Q: The target is the large ribosomal subunit protein uL22 from the TACK group.

Target sequence: MPSFRYSLVEADKSRSAKASLREVRISPKHAVEVARFVKGLRIPEARERLEAVVKREIPVPFRRYRKKVPHRRGVEGFDSGRYPVKTARFFLRLISQLEANAEYKGLSPDRMRITGIVVHRGRKLKRYMPRAFGRATPRFETLTHVEALAVEEAG

Starting minibinder: QKRDIELEYKPKKKGDYTEHEFRFIAPKGTTAEDLIEVAKEKAEEYGFEELLEVVEAAIEWAMEVANQYDDLEDVYEIVPDYGLEMQIIFVD

Here is the predicted structure of the unmutated complex.
């Protein structure tokens, strides 16, 4: 039987747990990079990596795009690593929710693997910053949503 | 309405396996069914026929989650078991 069908499409719901972050104020680009950083890891391993990022012990690689040549095609390679500490802290909350939900269902988080992560860029909040001479400049803050799925592996 | 949906597919070889990057550009209001039909139409031409079932499942989950929110700009999905990443960008 294909493992993908078991882990994503046809996963036994009794062996899976989900968690979400809704309308959080983090960069969606940072969220995608952190999701790549922890994809496919077991929950304890993902937690360990995220904690190391918060302590600035290991960086998260970020994909680099050519901003000056928007009509060029393709995605360039990675630039130097970064420490998206705020985003990593939110992902730690997500991991904690996954653990709690798994334990509620009688599963063992230690044997669970992150089999799917979805990052959504939600609505923007309009913010106005006070300015001299009565002018206000709108500032947009993007709300990000993250959904994660983990599945308990046998043995 | 599905005729306004664009699909871009980029396979990237990584030694013994391939990473598969999918990007849809679709009007707001596009359904999972619309996206799946486009994927079916392009699978042979683009060379991802063996992954089509996985792509369909990924679309279904991304859209199931996206339908919980109003006014999304995009959805980015990562499915590690098949080296699949998918982005769906919603445009006016």
């Amino acid at each position: 039987m294909p493992s993908f069908r078991y882990s994503l499409v046809e996963a036994d719901k009794s062996r899976s747990a989900k968690a979400s972050l809704r309308e959080v104020r983090i960069s969606p680009k940072h969220a995608v990079e952190v999701a790549r950083f922890v994809k496919g890891l077991r929950i304890p391993e993902a937690r360990e990596r995220l904690e190391a990022v918060v302590k600035r012990e290991i960086p998260v690689p970020f994909r680099r795009y050519r901003k000056k040549v928007p009509h060029r095609r393709g995605v360039e390679g990675f630039d130097s690593g970064r420490y998206p500490v705020k985003t990593a802290r939110f992902f730690l909350r997500l991991i904690s929710q996954l653990e709690a939900n798994a334990e509620y269902k009688g599963l063992s988080p230690d044997r669970m693997r992150i089999t799917g992560i979805v990052v959504h860029r939600g609505r923007k909040l309009k913010r106005y910053m006070p300015r001299a001479f009565g002018r206000a400049t709108p500032r947009f803050e993007t709300l990000t949503h993250v959904e994660a799925l983990a599945v308990e592996e046998a043995g | 309405q599905k005729r306004d949906i664009e699909l871009e597919y980029k396979p990237k070889k990584k030694g013994d396996y391939t990473e598969h990057e999918f990007r849809f550009i679709a009007p707001k209001g596009t359904t999972a069914e619309d996206l799946i039909e486009v994927a079916k139409e392009k699978a042979e031409e683009y060379g991802f026929e063996e992954l089509l079932e996985v792509v369909e499942a990924a679309i279904e989950w991304a859209m199931e989650v996206a339908n919980q929110y109003d006014d999304l700009e995009d959805v980015y999905e990562i499915v590690p078991d098949y080296g699949l990443e998918m982005q769906i960008i919603f445009v006016d």

All structures and binding effects discussed here are computed predictions, not measurements.

The first trial makes Tyr69Glu and Val75Lys in the binder. Loop residue Tyr69 hydrogen-bonds to target Arg22 and Glu147 and rests against His145, while strand residue Val75 touches target His120. Is the variant better, worse or tied?

A: Worse, as predicted, so the starting design remains the baseline. No reliable binding pose emerges. Charged side chains may be poor substitutes for packing against the two target histidines.

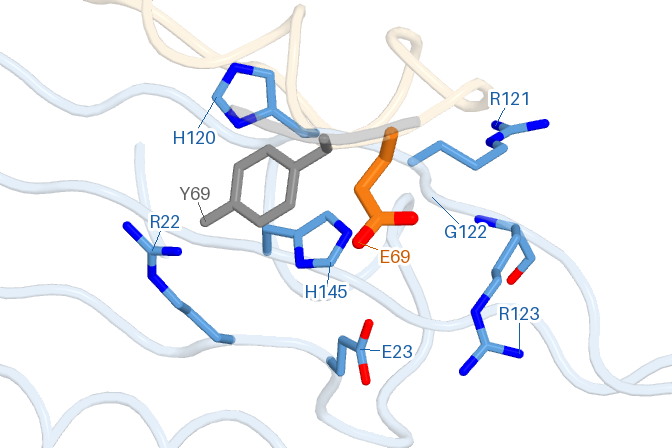
Tyr69Glu overlaid on the baseline pose near target Arg22, His120 and His145, with the old side chain gray, the new one orange and target residues blue. Dashes in these pictures mark polar contacts in a single prediction; a bond that most other predictions lack is treated as absent in the text.

Q: Binder Glu53, in the second helix, sits near the like-charged target Glu10, and Glu77, in the third strand, touches target Val118. Do Glu53Gln and Glu77Asp make the association less stable?

A: Yes, it is predicted to be less stable, and the binder's placement becomes uncertain. Glutamine should ease repulsion, so the shorter, still charged aspartate beside a nonpolar valine may be the problem, though neither mutation is tested alone.

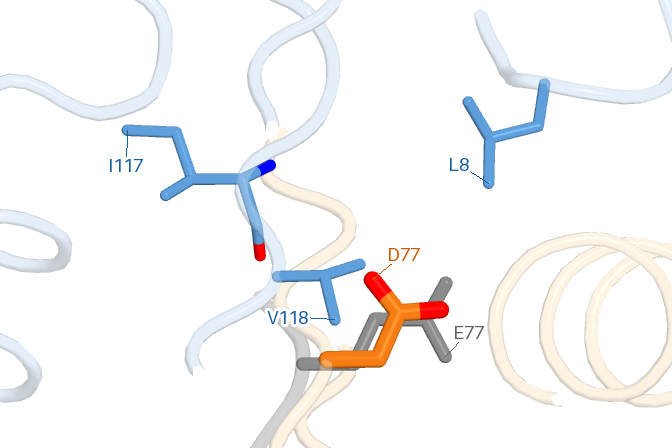
Glu77Asp beside target Leu8, Ile117 and Val118.

Q: Next come Glu73Gln and Glu77Arg, the latter again facing target Val118. Binder Glu73, on the same strand, pairs its backbone with target Arg121 and forms a salt bridge to Lys124. Is this change favourable?

A: No, the prediction is unfavourable, with no dependable complex to inspect. Glutamine cannot keep the salt bridge, and arginine puts a bulky charge by a hydrophobic residue, but their shares are unclear.

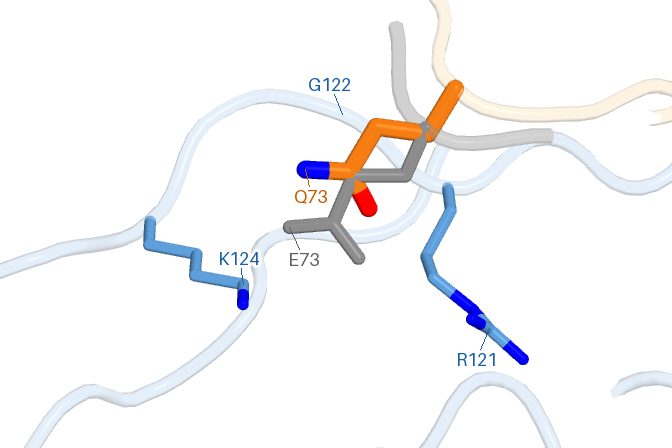
Glu73Gln beside target Arg121, Gly122 and Lys124.

Q: Binder Trp61, in the second helix, lies against target Leu8, Gly116, Val118 and Leu149. How does engagement change with Trp61Lys plus Tyr69Gln, which replaces the ring by target Arg22 and His145?

A: Predicted engagement weakens, and no clear pose remains. Two broad aromatic surfaces give way to flexible polar chains, and lysine probably covers the target's hydrophobic patch poorly.

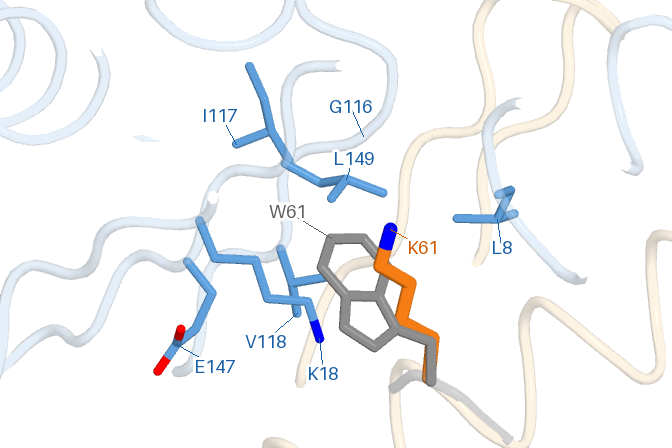
Trp61Lys overlaid on the baseline pose near target Leu8, Val118 and Leu149.

Q: Glu73Asp shortens the binder side chain reaching target Lys124. Glu85Pro, in the fourth strand, replaces a salt-bridge partner of target Arg36, Lys39 and Arg63. Better, worse or tied?

A: The computed result is worse, without a trustworthy pose. Proline removes the charge facing that basic cluster and lacks a backbone amide hydrogen, so it could also disturb the binder's sheet.

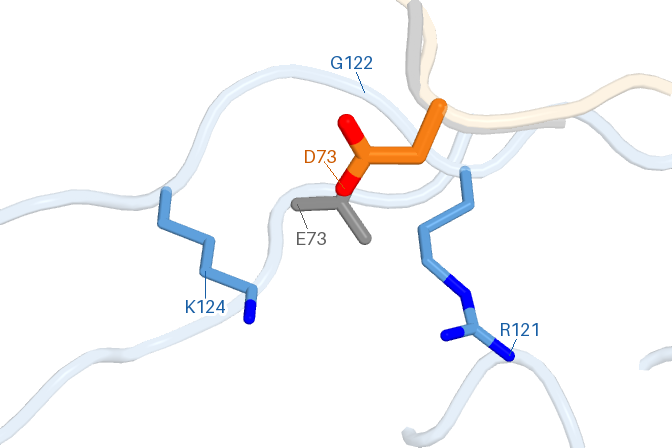
Glu73Asp overlaid on the baseline pose near target Arg121 and Lys124.

Q: Trp61Ala removes the binder's ring from target Leu8 and Val118. With it comes Asp74Gln, at a strand residue holding target Arg121 through backbone hydrogen bonds and a salt bridge. Is the complex less stable?

A: Yes, modelled stability falls, and the new contacts cannot be assigned. Alanine likely leaves the hydrophobic patch uncovered, while neutral glutamine gives up the charge pairing.

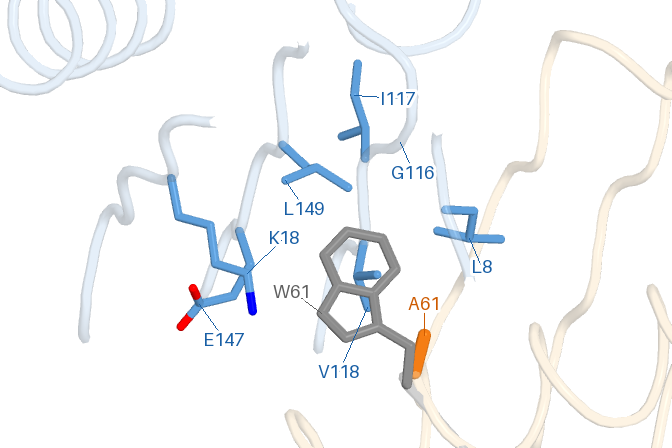
Trp61Ala overlaid on the baseline pose near target Leu8, Gly116 and Val118.

Q: Is it favourable to combine Tyr69Val, at the binder's contact with target Arg22, His145 and Glu147, with Glu85Arg, at its salt bridges to target Arg36, Lys39 and Arg63?

A: No, it is predicted to be unfavourable, and no convincing arrangement appears. Arginine would face three positive residues, while valine has neither tyrosine's reach nor its hydroxyl. Either could hurt.

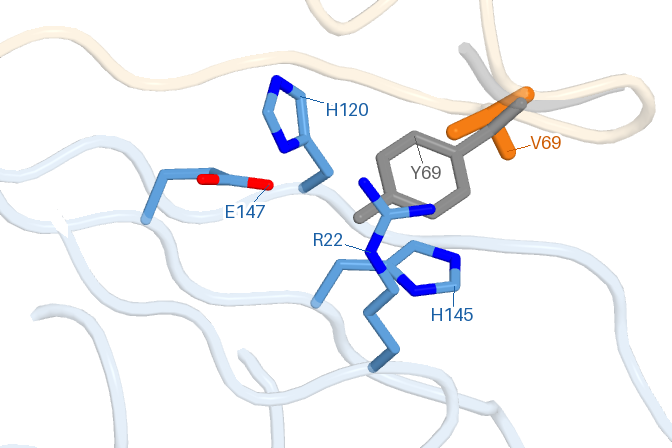
Tyr69Val overlaid on the baseline pose near target Arg22, His145 and Glu147.

Q: What do Trp61Leu and Asp74Val do to engagement? The original binder residues cover the patch around target Val118 and pair with target Arg121, respectively.

A: They are expected to weaken it, leaving the pose unresolved. Leucine is hydrophobic but may be too small to replace tryptophan. Valine also forfeits a salt bridge, so the loss cannot be pinned on size alone.

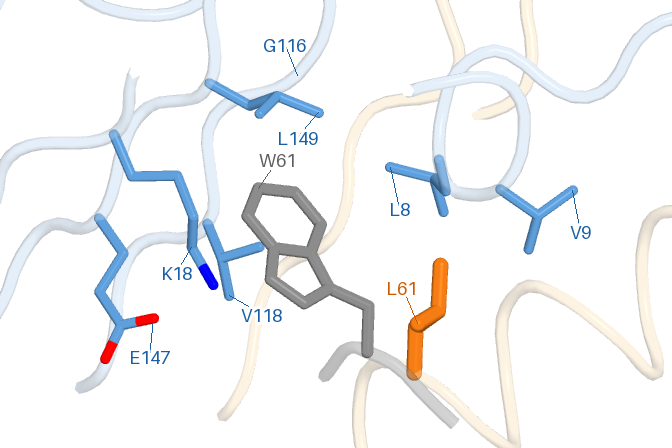
Trp61Leu among target Leu8, Val9, Val118 and Leu149.

Q: Binder Ala57, in the second helix, touches target Phe4 and Val9. Strand residue Tyr76 contacts target Val32, hydrogen-bonds to Arg36 and pairs backbones with Val119. How does Ala57Trp with Tyr76Glu rank?

A: Worse in the prediction, with no settled binding mode. Tryptophan may crowd a space that fits alanine, and glutamate brings a charge next to two target valines.

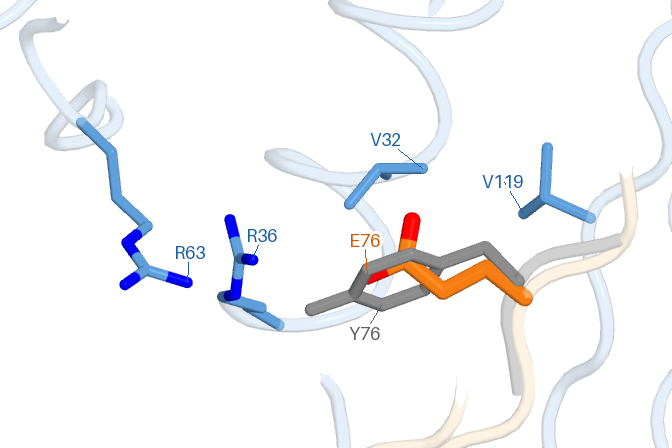
Tyr76Glu overlaid on the baseline pose near target Val32, Arg36 and Val119.

Q: Glu21Tyr replaces the binder's second-strand salt bridge to target Arg63, and Tyr69Gly removes the side chain meeting target Arg22, His145 and Glu147. Does the association lose stability?

A: Yes, it is computed to be less stable, and its geometry is uncertain. The missing charge pair, lost ring packing and a more flexible loop are all plausible causes.

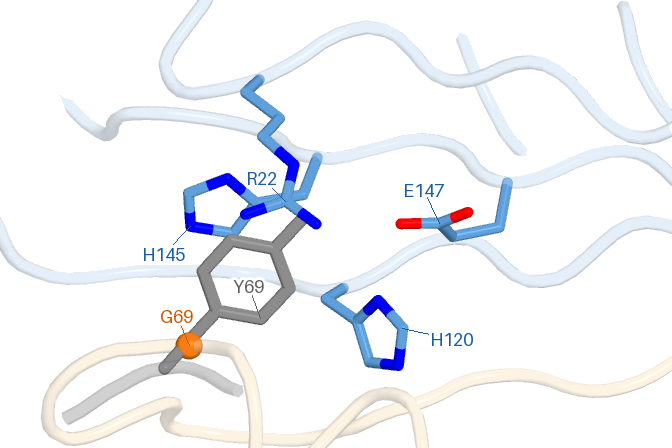
Tyr69Gly overlaid on the baseline pose near target Arg22, His120 and His145.

Q: Binder loop residue Leu72 rests on target His120, and Tyr76 meets target Val32, Arg36 and Val119. Are Leu72Asp and Tyr76Val favourable together?

A: Yes, they are predicted to be far better, and both enter the baseline. Asp72 has no consistent target contact, and Val76 only grazes target Val118, Val119 and His120. Elsewhere, binder Glu53 and Val54 gain packing with target Val9, and binder Trp61 with target Ile117. Binder Ala57 leaves target Val9, Val65 leaves target His120, and Tyr69 loses its hydrogen bond to target Glu147.

The local contacts do not explain so large a gain. A compact, strand-favouring valine may let the interface settle differently, but neither mutation can take sole credit.

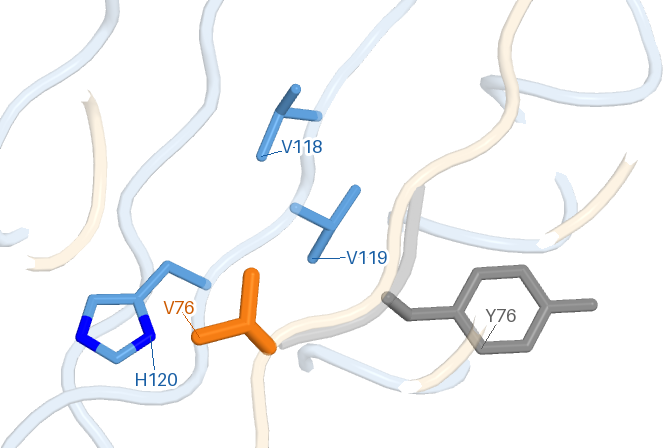
Tyr76Val near target Val118, Val119 and His120, with the old binder overlaid on the new pose.

Q: In this baseline, binder helix residue Ala62 brushes target Val118. Loop residue Asp71 touches target Gly122 and hydrogen-bonds to the Arg123 backbone, though it lies near target Glu23. How do Ala62Val and Asp71Leu affect engagement?

A: Modelled engagement weakens greatly, with no credible pose. Leucine removes a like-charge pairing but cannot make a side-chain hydrogen bond, and the branched valine may fit the helix poorly.

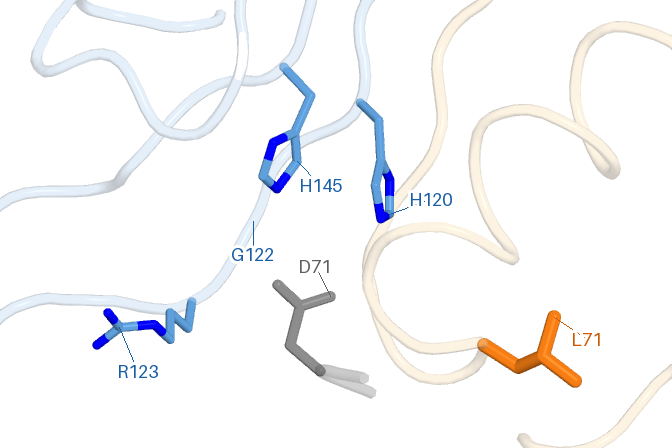
Asp71Leu overlaid on the baseline pose near target His120, Gly122 and Arg123.

Q: Binder Tyr69 now lies against target Arg22, His120 and His145, while loop residue Asp81 hydrogen-bonds to target Ser7 and the Leu8 backbone. Is Tyr69Glu with Asp81Glu better, worse or tied?

A: Far worse by prediction, and the binder cannot be placed reliably. Every variant lacking Tyr69 so far does worse, suggesting the ring matters, although each carries a second mutation. Here the longer Glu81 could also misalign its hydrogen bonds.

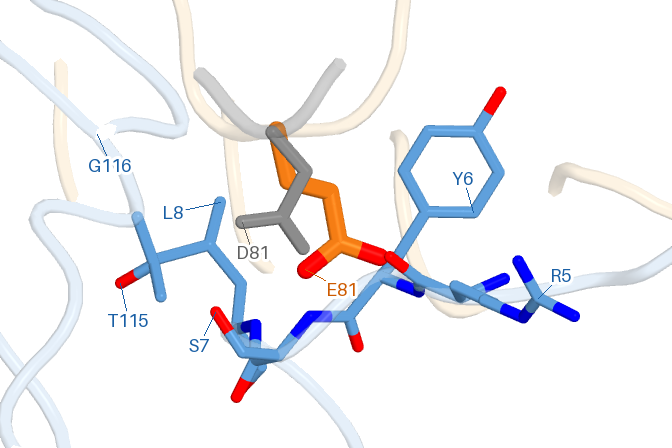
Asp81Glu overlaid on the baseline pose near target Ser7, Leu8 and Thr115.

Q: In the binder's second helix, Glu50 has no lasting target contact and Glu53 touches target Val9. Do Glu50Val and Glu53Lys destabilise the association?

A: Yes, predicted stability drops sharply, and no well-defined complex results. These sparse contacts do not account for it. The shift in the helix's charge, or valine's low helix preference, might contribute.

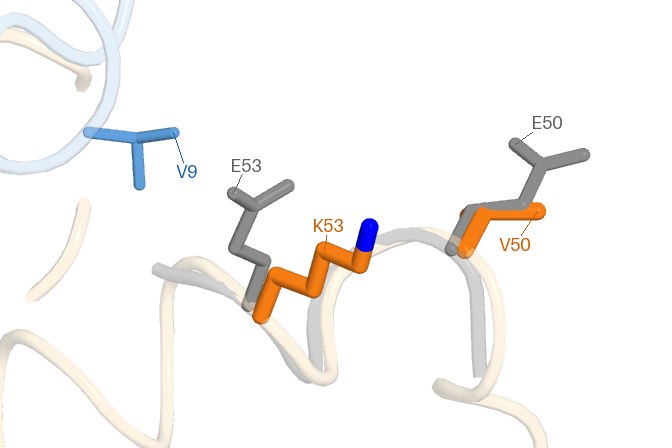
Glu53Lys and Glu50Val overlaid on the baseline pose, with target Val9.

Q: Binder Glu77 now only skims target Val118 and Val119, while Asp81 bonds to target Ser7 and Leu8. Is Glu77Val with Asp81Thr a favourable change?

A: Yes, the predicted gain is large, and both are carried forward. The pose shifts: Val77 sits against target Val118, while Thr81 lightly touches target Thr115. Binder Val65 regains target His120, Tyr69 hydrogen-bonds to target His145, and Asp71 pairs backbones with target Arg123. Binder Val54 loses target Val9, and Glu64 loses its salt bridge to target Lys18.

Valine plausibly suits this nonpolar strand contact, which fits the poorer variants carrying aspartate or arginine there, though its effect is not isolated.

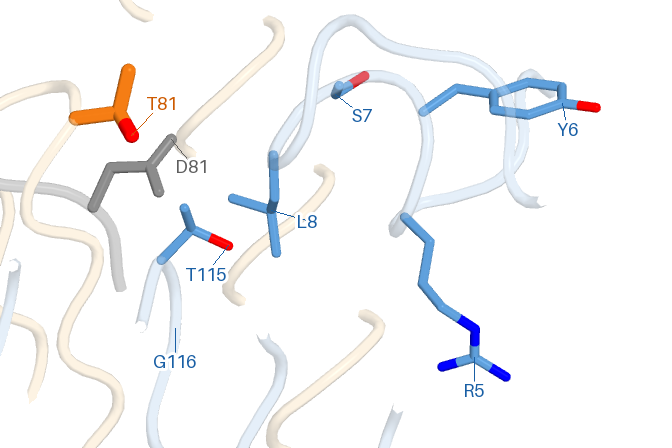
Asp81Thr with target Ser7, Leu8 and Thr115.

Q: Binder Glu73 now has a backbone hydrogen bond and a salt bridge with target Arg121, and touches Arg123. How does engagement respond to Glu73Arg plus Thr81Asp, which restores aspartate near target Thr115?

A: It is predicted to strengthen, and both join the baseline. Asp81 only brushes target Thr115, so threonine appears dispensable. Arg73 lies along target Arg121 and Lys124 despite their shared positive charge. Packing by its long side chain may offset the repulsion, but the contacts give no clear explanation.

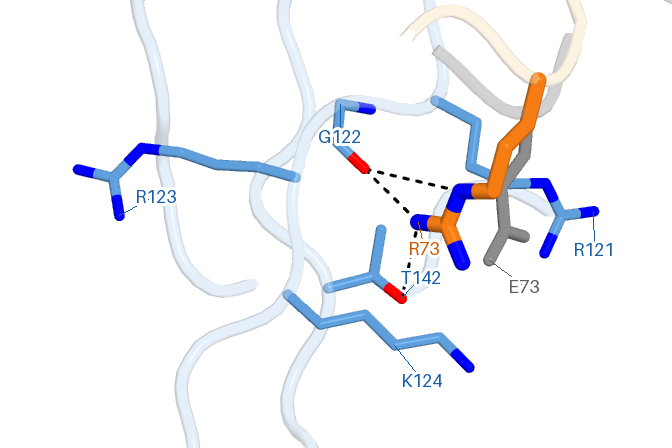
Glu73Arg beside target Arg121, Arg123, Lys124 and Thr142.

Q: Binder Arg73 lies against target Arg121 and Lys124, and Val76 now touches target Val32 and pairs backbones with Val119. Where does Arg73Lys with Val76Asp rank?

A: It is predicted to be worse, so the baseline stands. Lys73 touches only target Arg121. Asp76 keeps valine's contacts and adds a salt bridge to target Arg64. Binder Ala66, Tyr69 and Glu85 gain contacts with target His120, Arg22 and Lys39, respectively, but binder Val65 loses target His120 and His145, and Tyr69 loses target Glu23.

The new salt bridges may not repay the lost packing and the cost of a charge beside target Val32, echoing the variant with Tyr76Glu.

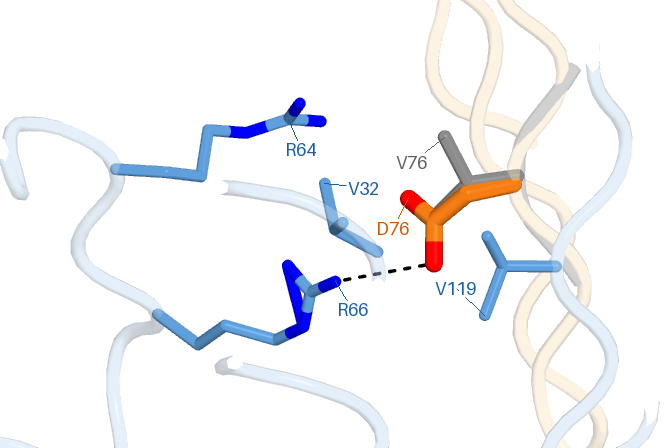
Val76Asp beside target Val32, Arg64, Arg66 and Val119.

Q: Which design is best overall?

A: The one carrying Leu72Asp, Glu73Arg, Tyr76Val and Glu77Val, with position 81 back at aspartate. It is predicted to be far better than the start, and its interface is modelled with confidence.

Its sequence: QKRDIELEYKPKKKGDYTEHEFRFIAPKGTTAEDLIEVAKEKAEEYGFEELLEVVEAAIEWAMEVANQYDDDRDVVVIVPDYGLEMQIIFVD

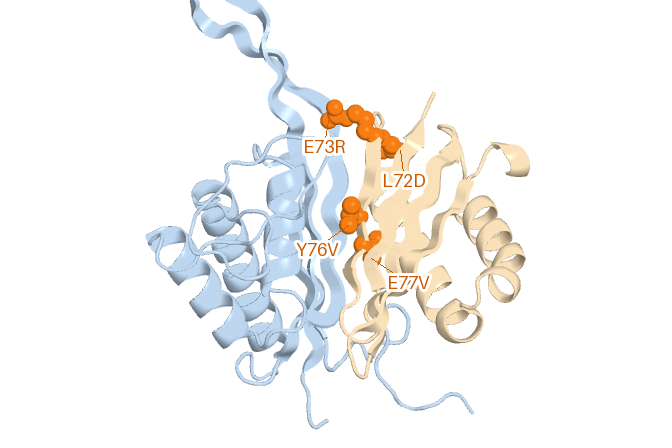
The whole final complex, with the target pale blue, the binder pale orange and side chains that differ from the start as orange spheres.

Q: What does this target want from a binder?

A: The predictions favour a binder strand whose residues 74, 76 and 78 pair backbones with target Arg121, Val119 and Ile117. Branched nonpolar side chains suit positions 75 to 78, including Val76 against target Val32 and Val77 against target Val118. They also favour keeping binder Trp61 over the patch of target Leu8, Val118 and Leu149, with binder Val65 and Tyr69 against target His120 and His145.

Around that core, the preferred design keeps acidic partners for target arginines: binder Asp74 for Arg121, Glu21 for Arg63, and Glu85 for Arg36 and Arg63. Binder Asp72 hydrogen-bonds to target His120, while Arg73 shows that charge matching alone is an incomplete guide.

Because the mutations come in pairs, single-position lessons remain inferences. With that limit, the predictions argue against replacing the binder's aromatics at 61 and 69, putting charges at 76 or 77, or giving up the acids at 21, 71, 74 and 85.